The target was a bacterial ATP-binding protein, possibly a single domain of it.

Target sequence: MQQGESLTLEFKSDAKCLPDCDLIAAVVSLANTNGGSLILGVEGSGEVTGLHRKHQSMQGLSAFIANKTTPPVFVEVIGHQLDDCTIAQIIVQKSRQLISTSEDLLQHRRFVVA

Starting minibinder: SQQERLDNLIRMNIRVVAAYKAGKVSERFAREMISELEERQRAGIGLSRAEYERLAREVDRVAANN

Predicted complex (target, then binder):
């Protein structure tokens, strides 16, 4: 059963500024499976709480994601105004290549250097 | 505006996913609704306020029949 896992829209809270690693992990997971949208600024319950001030730039989010993924994942990021808050919809296409975080690649290199 | 219509569209997506996660609508209903909304977004077609309100009533009706 793939119930719940086949929905193409996932919520992530940004009320306390989603850690960089959690943001990248969510994007990589979508890219390596079926793609979808990551909605940043929405609680798991669906409550709109908005973006942290560090994540107010849509281009900033897309550039950060591209820089932290290998091969780079180029997402579309759309800002939305809901309940006097800004949220980000991060649209992730399914990748034909397996995507890693750049941090994982660097750690792997430590064991492969000979 | 087109941005307001896209905002209404994503708000409906959020409403549907939240209802599913709360166990108020079936996975099939949620999948079908999200798929339709995603097609609209890809076509650049959002939701007017009236369309949003109609769909919200439909979601609420389905949730209430649980």
């Amino acid at each position: 059963m793939q119930q719940g896992e086949s929905l193409t829209l996932e919520f992530k809270s940004d009320a306390k500024c989603l850690p960089d690693c959690d943001l990248i992990a969510a994007v990589v997971s979508l890219a390596n499976t079926n793609g979808g949208s990551l909605i940043l600024g929405v609680e798991g319950s669906g409550e709109v709480t908005g973006l942290h001030r560090k994540h107010q730039s849509m281009q900033g989010l897309s550039a950060f994601i591209a820089n932290k993924t290998t091969p780079p994942v180029f997402v579309e990021v759309i800002g939305h105004q809901l309940d006097d808050c800004t949220i980000a919809q991060i649209i992730v296409q399914k990748s034909r290549q397996l995507i890693s975080t750049s941090e994982d690649l660097l750690q792997h290199r430590r064991f492969v250097v000979a | 505006s087109q941005q307001e219509r896209l905002d209404n569209l994503i708000r409906m997506n959020i409403r549907v996913v939240a209802a599913y996660k709360a166990g108020k609508v079936s996975e099939r209903f949620a999948r079908e609704m999200i798929s339709e909304l995603e097609e609209r977004q890809r076509a650049g077609i959002g939701l007017s306020r009236a369309e949003y309100e109609r769909l919200a009533r439909e979601v609420d009706r389905v949730a209430a029949n649980n």

The site spanned target strands carrying L9, F11, I39, H80, L82 and Q89, edged by loops carrying L7, V42, G46 and D83. The binder faced it with two helices. All structures and effects described here came from computational prediction and an assessment of the modelled interface, not from experiment. Each design was built on the reference, meaning the best binder so far, and compared with it.

## Design 1

Provided I10->M, R11->L and E38->R were present, the binder's hold on the target was predicted to loosen. On the first helix, M10 kept the old isoleucine's contacts with target I39, H80 and Q89 but lost L82. Binder L11 still lay against target L82 but, being uncharged, gave up the salt bridge to D83. On the second helix, R38 only grazed target E5, whereas the glutamate had hydrogen-bonded to T8. No single replacement could be blamed.

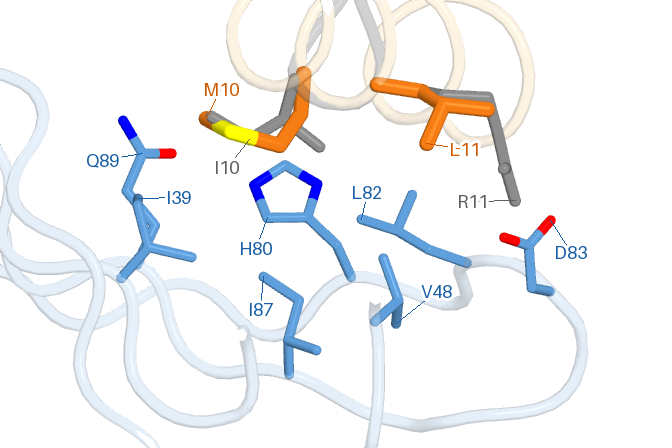
I10->M and R11->L near target I39, H80, L82 and D83, with old side chains gray, new ones orange and target residues blue. Only one of the repeated predictions is pictured each time, with dashes for its possible hydrogen bonds; a bond that most other predictions lack is treated as absent in the text.

## Design 2

With R11->E and K21->F, the computed hold loosened greatly, and the binder could not be placed reliably. Binder R11 had paired with target D83, and K21 had hydrogen-bonded to the backbone of target G44. Glutamate may have repelled D83, and phenylalanine had no side-chain donor to offer, but both explanations remained guesses.

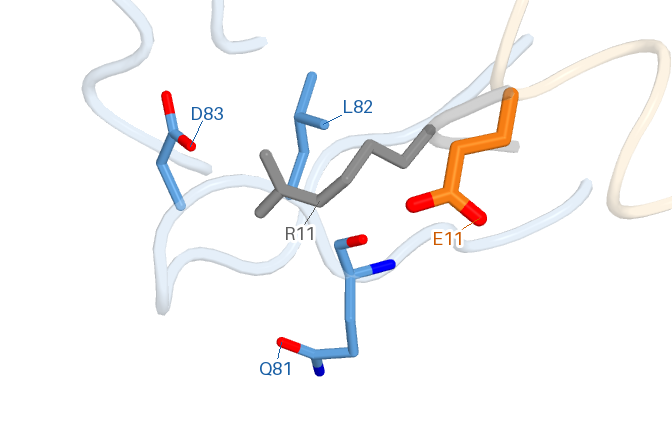
R11->E beside target Q81, L82 and D83.

## Design 3

When edited by Q3->M, D7->H and R11->S, the binder was expected to bind much less strongly. Binder M3 lost the hydrogen bond to the target's G79 backbone, and the short S11 lost target D83 and scarcely reached L82. Binder H7 preserved the aspartate's hydrogen bonds to target H80 and the Q81 backbone, so its own contacts showed no obvious fault.

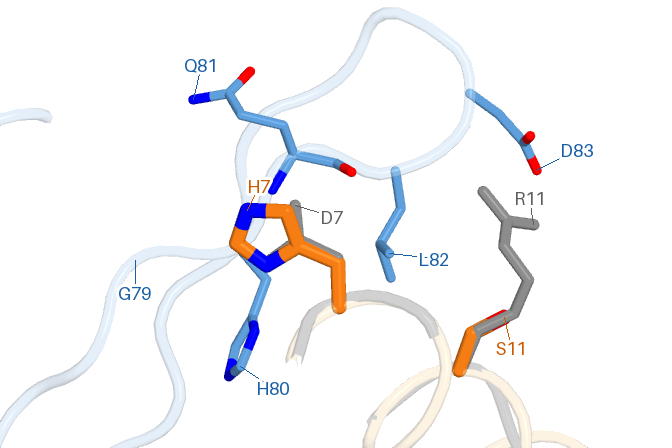
D7->H and R11->S along target G79 to D83.

## Design 4

The variant with M12->L, N13->M and V17->A had stronger predicted binding than the reference. Binder position 12 made no lasting contact either way. M13 lay against target L9 as asparagine had, offering a more hydrophobic partner, and A17 retained the valine's contacts with target L9 and F11.

Nearby, binder A18 and K21 gained contact with target F11, and K21 formed a salt bridge with target E10, although binder Q3 lost its hydrogen bond. The smaller alanine may have let the helix settle closer. All three replacements were carried forward into the new reference.

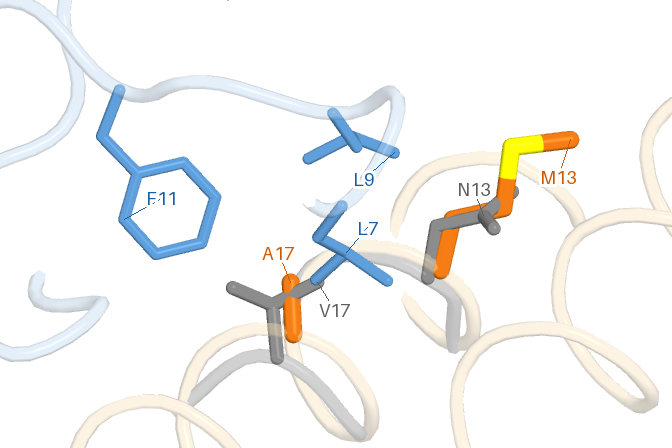
V17->A and N13->M facing target L7, L9 and F11.

## Design 5

Provided E27->Q, I34->R and Q41->M were present, the modelled hold loosened sharply. Binder position 27 had been marginal already. R34 traded the isoleucine's hydrophobic contact with target L7 for backbone hydrogen bonds and packing around T8, while M41 lost the hydrogen bond to target Q89. Binder A18, K21 and R31 also lost contacts, suggesting that the arginine's new bonds came with a poorer overall fit.

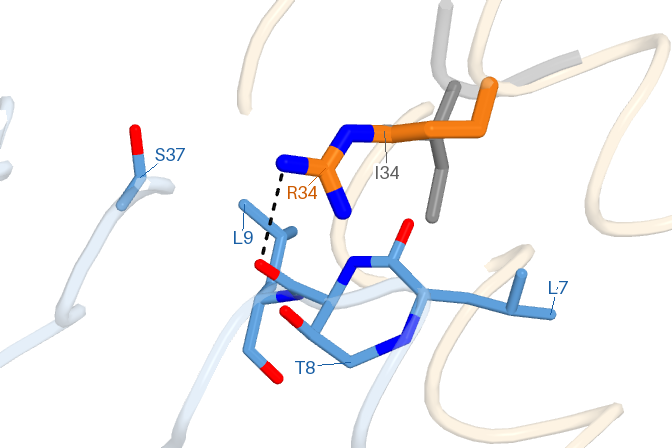
I34->R beside target L7, T8 and L9.

## Design 6

With R11->A and R28->E, the predicted hold was essentially unchanged, and the reference stayed. Binder position 28 had no persistent target contact before or after. A11 lost the salt bridge to target D83 but still touched L82. The salt bridge therefore looked dispensable here, perhaps because water competes well for charges at an interface's edge.

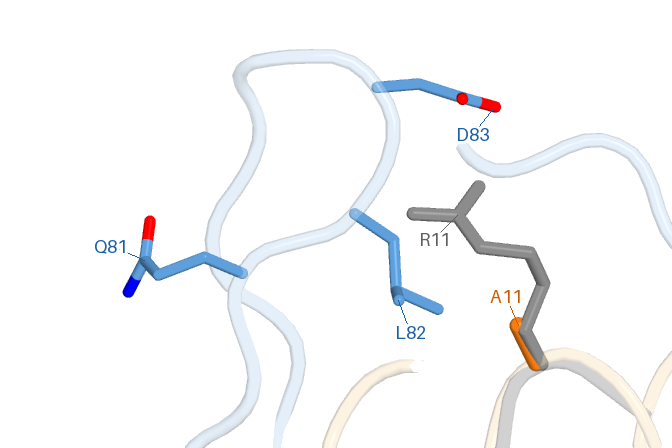
R11->A next to target L82 and D83.

## Design 7

Once edited by I10->R and A17->I, the binder was predicted to bind far less strongly, with no trustworthy pose. Binder I10 had nestled among target I39, H80, L82 and Q89, where burying a charge would probably be costly. The branched I17 may also have crowded target L9 and F11, which the alanine had touched.

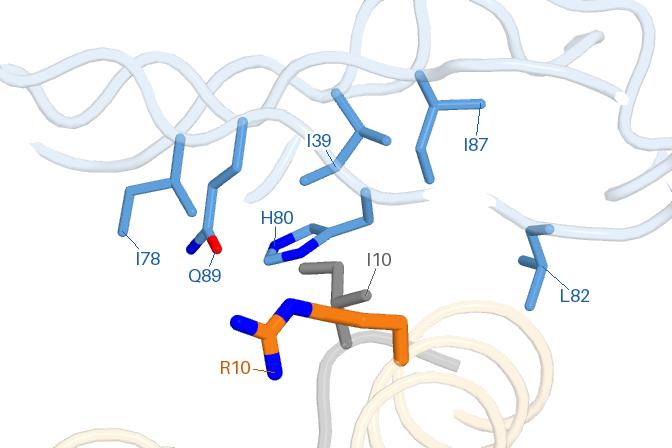
I10->R among target I39, H80, L82 and Q89.

## Design 8

For the I10->A, R11->L and I14->L variant, computed binding was much weaker than the reference's. Of the isoleucine's partners, binder A10 kept only target H80, probably leaving a gap. L11 retained target L82 but lost D83. Binder L14 stayed on target F11 but exchanged V42 and G46 for I39. All three new residues were nonpolar, so size and shape seemed to matter as well as hydrophobicity.

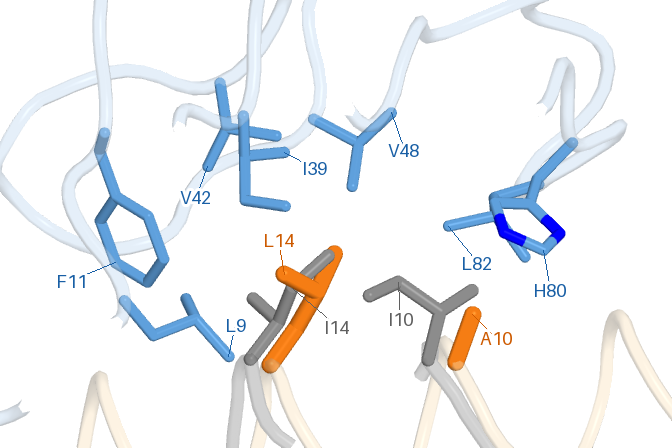
I14->L and I10->A near target F11, I39, V42 and H80.

## Design 9

Provided Q3->T and R11->H were present, the binder's grip was predicted to hold about steady, and neither was kept. Binder Q3 had only brushed target G79 and H80, so little was lost when threonine fell out of contact. H11 rested on target L82 without the D83 salt bridge, echoing design 6.

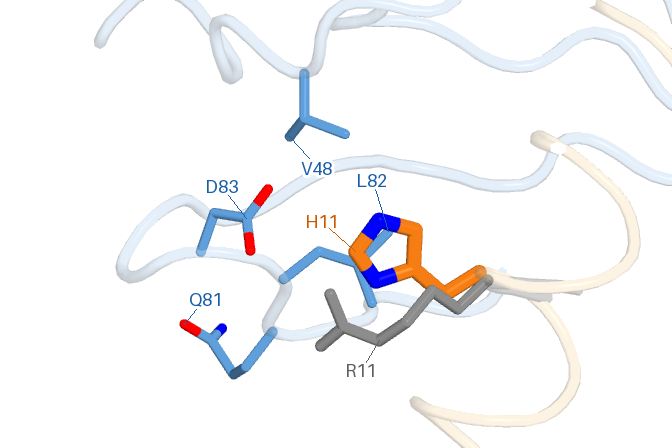
R11->H beside target L82 and D83.

## Design 10

With L6->F, M13->F and R28->Y, the modelled hold loosened considerably. Binder position 6 still just skimmed target H80, position 13 still met target L9, and position 28 stayed out of contact. Binder A18 lost target F11, perhaps because a rigid ring at 13 shifted the helix, but the contacts explained little of so large a drop.

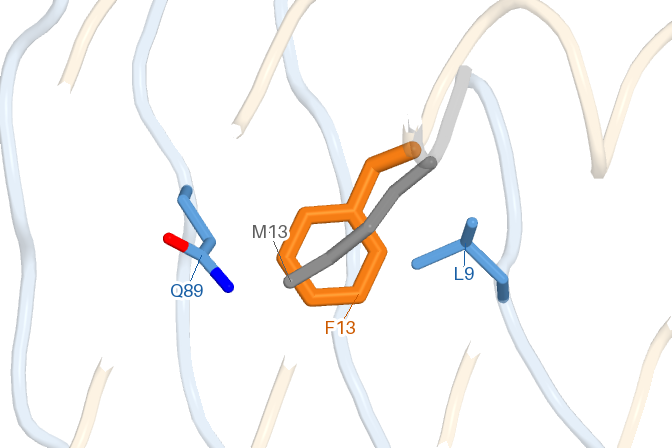
M13->F near target L9 and Q89.

## Design 11

Edited by Q3->N, M13->S and Q41->M, the binder was expected to bind less strongly. Binder N3 lost an already faint contact. S13 hardly reached target L9, which methionine had covered, and M41 exchanged the hydrogen bond to target Q89 for packing against H80. Either the lost hydrophobic cover or the lost polar pairing could have been responsible.

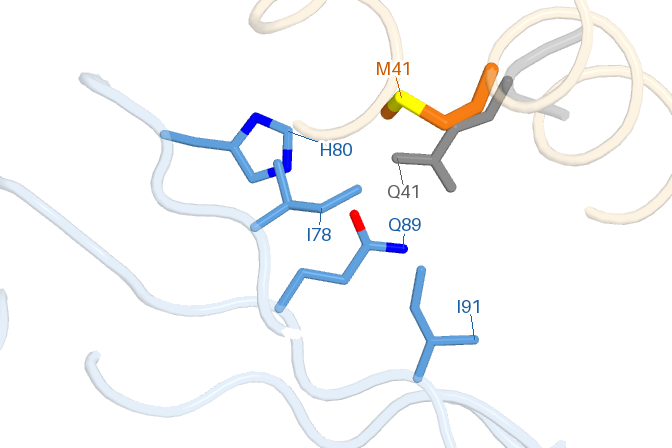
Q41->M near target H80 and Q89.

## Design 12

The D7->E and K21->R variant had weaker predicted binding than the reference. Both replacements conserved charge but lengthened the side chain. Binder E7 lost the hydrogen bond to target H80 and lay against Q81 and L82 instead, while binder I10 lost target L82 and Q89. R21 kept target F11 but not the salt bridge to E10. Reach apparently mattered at one or both positions.

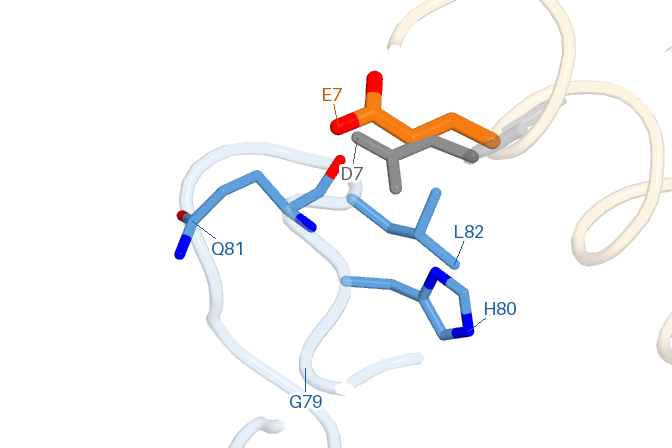
D7->E alongside target H80, Q81 and L82.

## Design 13

Provided A17->S, K21->Q and R31->K were present, the computed hold loosened. The more polar binder S17 kept target F11 but lost L9. Q21 gave up target E10 and F11 for a glancing touch on L9. Binder K31 retained target L7 but not the backbone hydrogen bonds to E5 and S6, which arginine's broader head group had supplied.

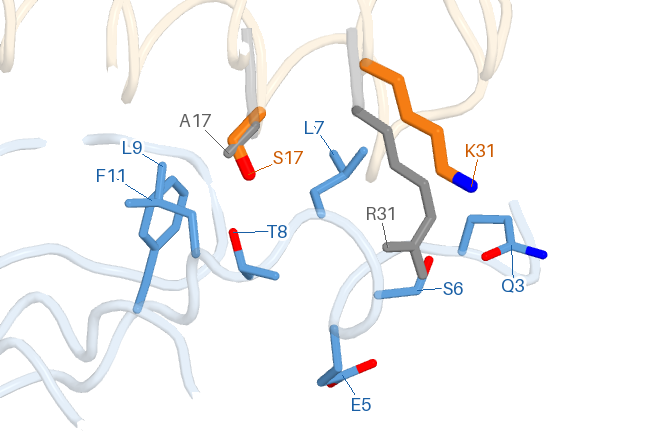
R31->K and A17->S near target E5, S6, L7, L9 and F11.

## Design 14

With A17->V and Q41->E, the predicted hold was about the same, so the reference stood. Binder V17 touched target L9 and F11 as alanine had, and E41 could still accept a hydrogen bond from target Q89. Binder A18 lost target F11 and K21 lost target E10, reversing contacts gained in design 4. Alanine at 17 thus seemed unlikely to explain that design's gain alone, unless E41 compensated here.

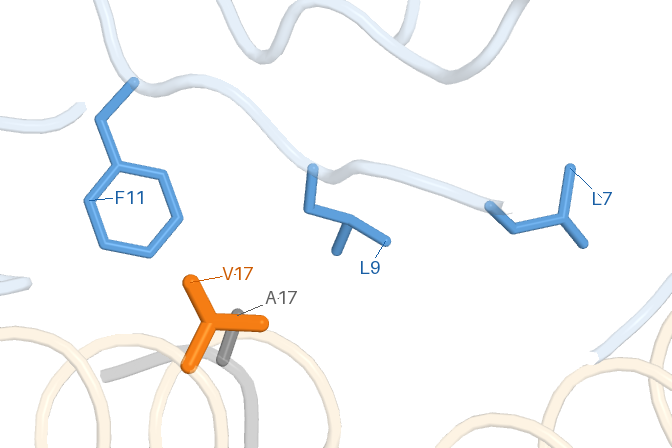
A17->V facing target L9 and F11.

## Design 15

When edited by I10->M and E38->R, the binder was predicted to bind more strongly, and this became the reference. Binder M10 touched target I39, H80 and Q89 but no longer L82. Position 38 moved from grazing target T8 and S37 to grazing Q89 and I91. Binder M13, K21 and R31 each lost contact with a target partner or a bond to it, so the contacts did not explain the gain. Methionine's flexibility or the charge reversal on this acidic target may have helped.

Design 1 had included the same pair, but with R11->L and without design 4's replacements. Either difference could have accounted for the opposite outcome.

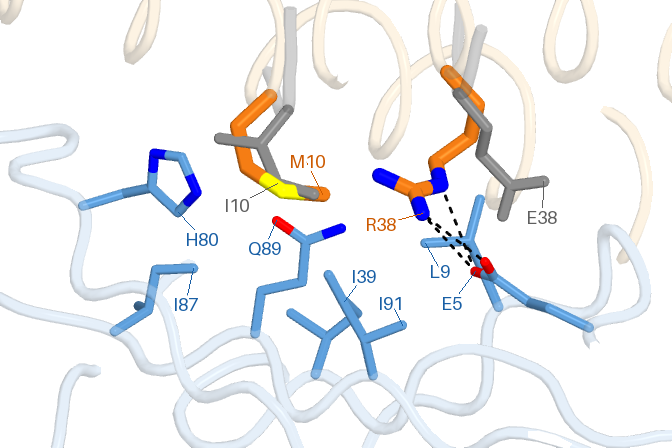
I10->M and E38->R near target I39, H80, Q89 and I91.

## Design 16

For the A17->I, A18->H and S35->V variant, modelled binding was weaker than the reference's. Binder I17 kept target L9 and F11, and V35 kept target L7. H18 left target F11 for S45 and G46, hydrogen-bonding to the S45 backbone. Meanwhile binder I14 lost target G46, and K21 lost target L9 and F11. The added bulk at 17 and 18 may have displaced these neighbours.

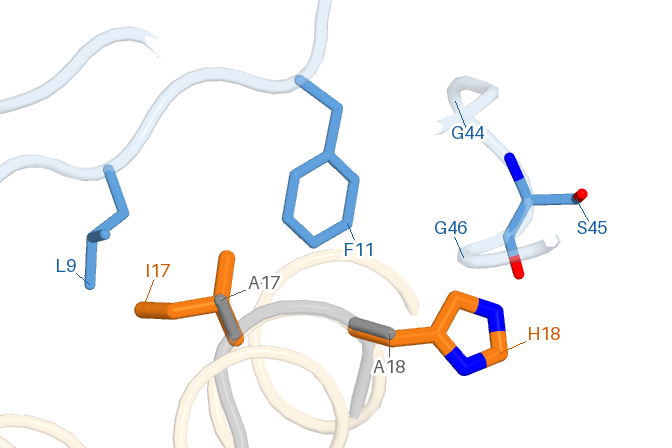
A18->H and A17->I near target L9, F11, S45 and G46.

## What the predictions favored

Design 15 was the best overall, carrying I10->M, M12->L, N13->M, V17->A and E38->R. Its interface was modelled with confidence, and its predicted binding was far better than the start's.

Final sequence: SQQERLDNLMRLMIRVAAAYKAGKVSERFAREMISELRERQRAGIGLSRAEYERLAREVDRVAANN

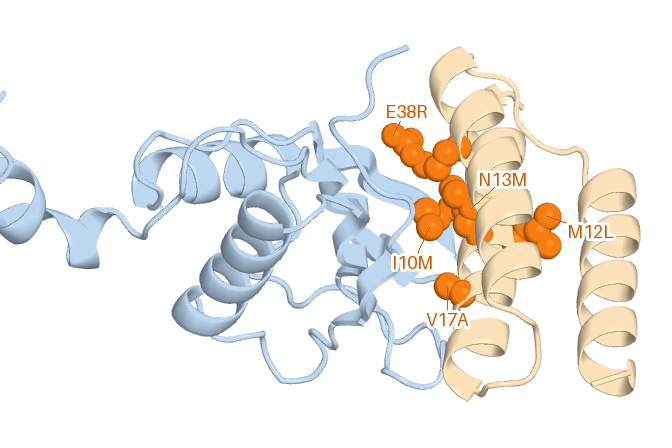
The final complex, with the target pale blue, the binder pale orange and side chains differing from the start shown as orange spheres.

Most replacements were tested in groups, so these preferences were inferences. The predictions favored a hydrophobic centre on the first helix: methionine or isoleucine at binder 10 against target I39, H80 and Q89, and isoleucine at 14 against target F11, V42 and G46. Methionine suited binder 13, while alanine or valine at 17 and alanine at 18 suited the surface around target L9 and F11.

Around that centre, they favored binder D7 bonding to target H80 and Q81, K21 beside target L9 and F11, R31 and I34 on target L7, and glutamine or glutamate at 41 for target Q89. Binder 11 tolerated alanine or histidine touching target L82, even without the D83 salt bridge.

The predictions argued against arginine or alanine at binder 10, glutamate or serine at 11, phenylalanine or serine at 13, extra bulk at 17 and 18, and new hydrogen bonds gained at the expense of hydrophobic packing.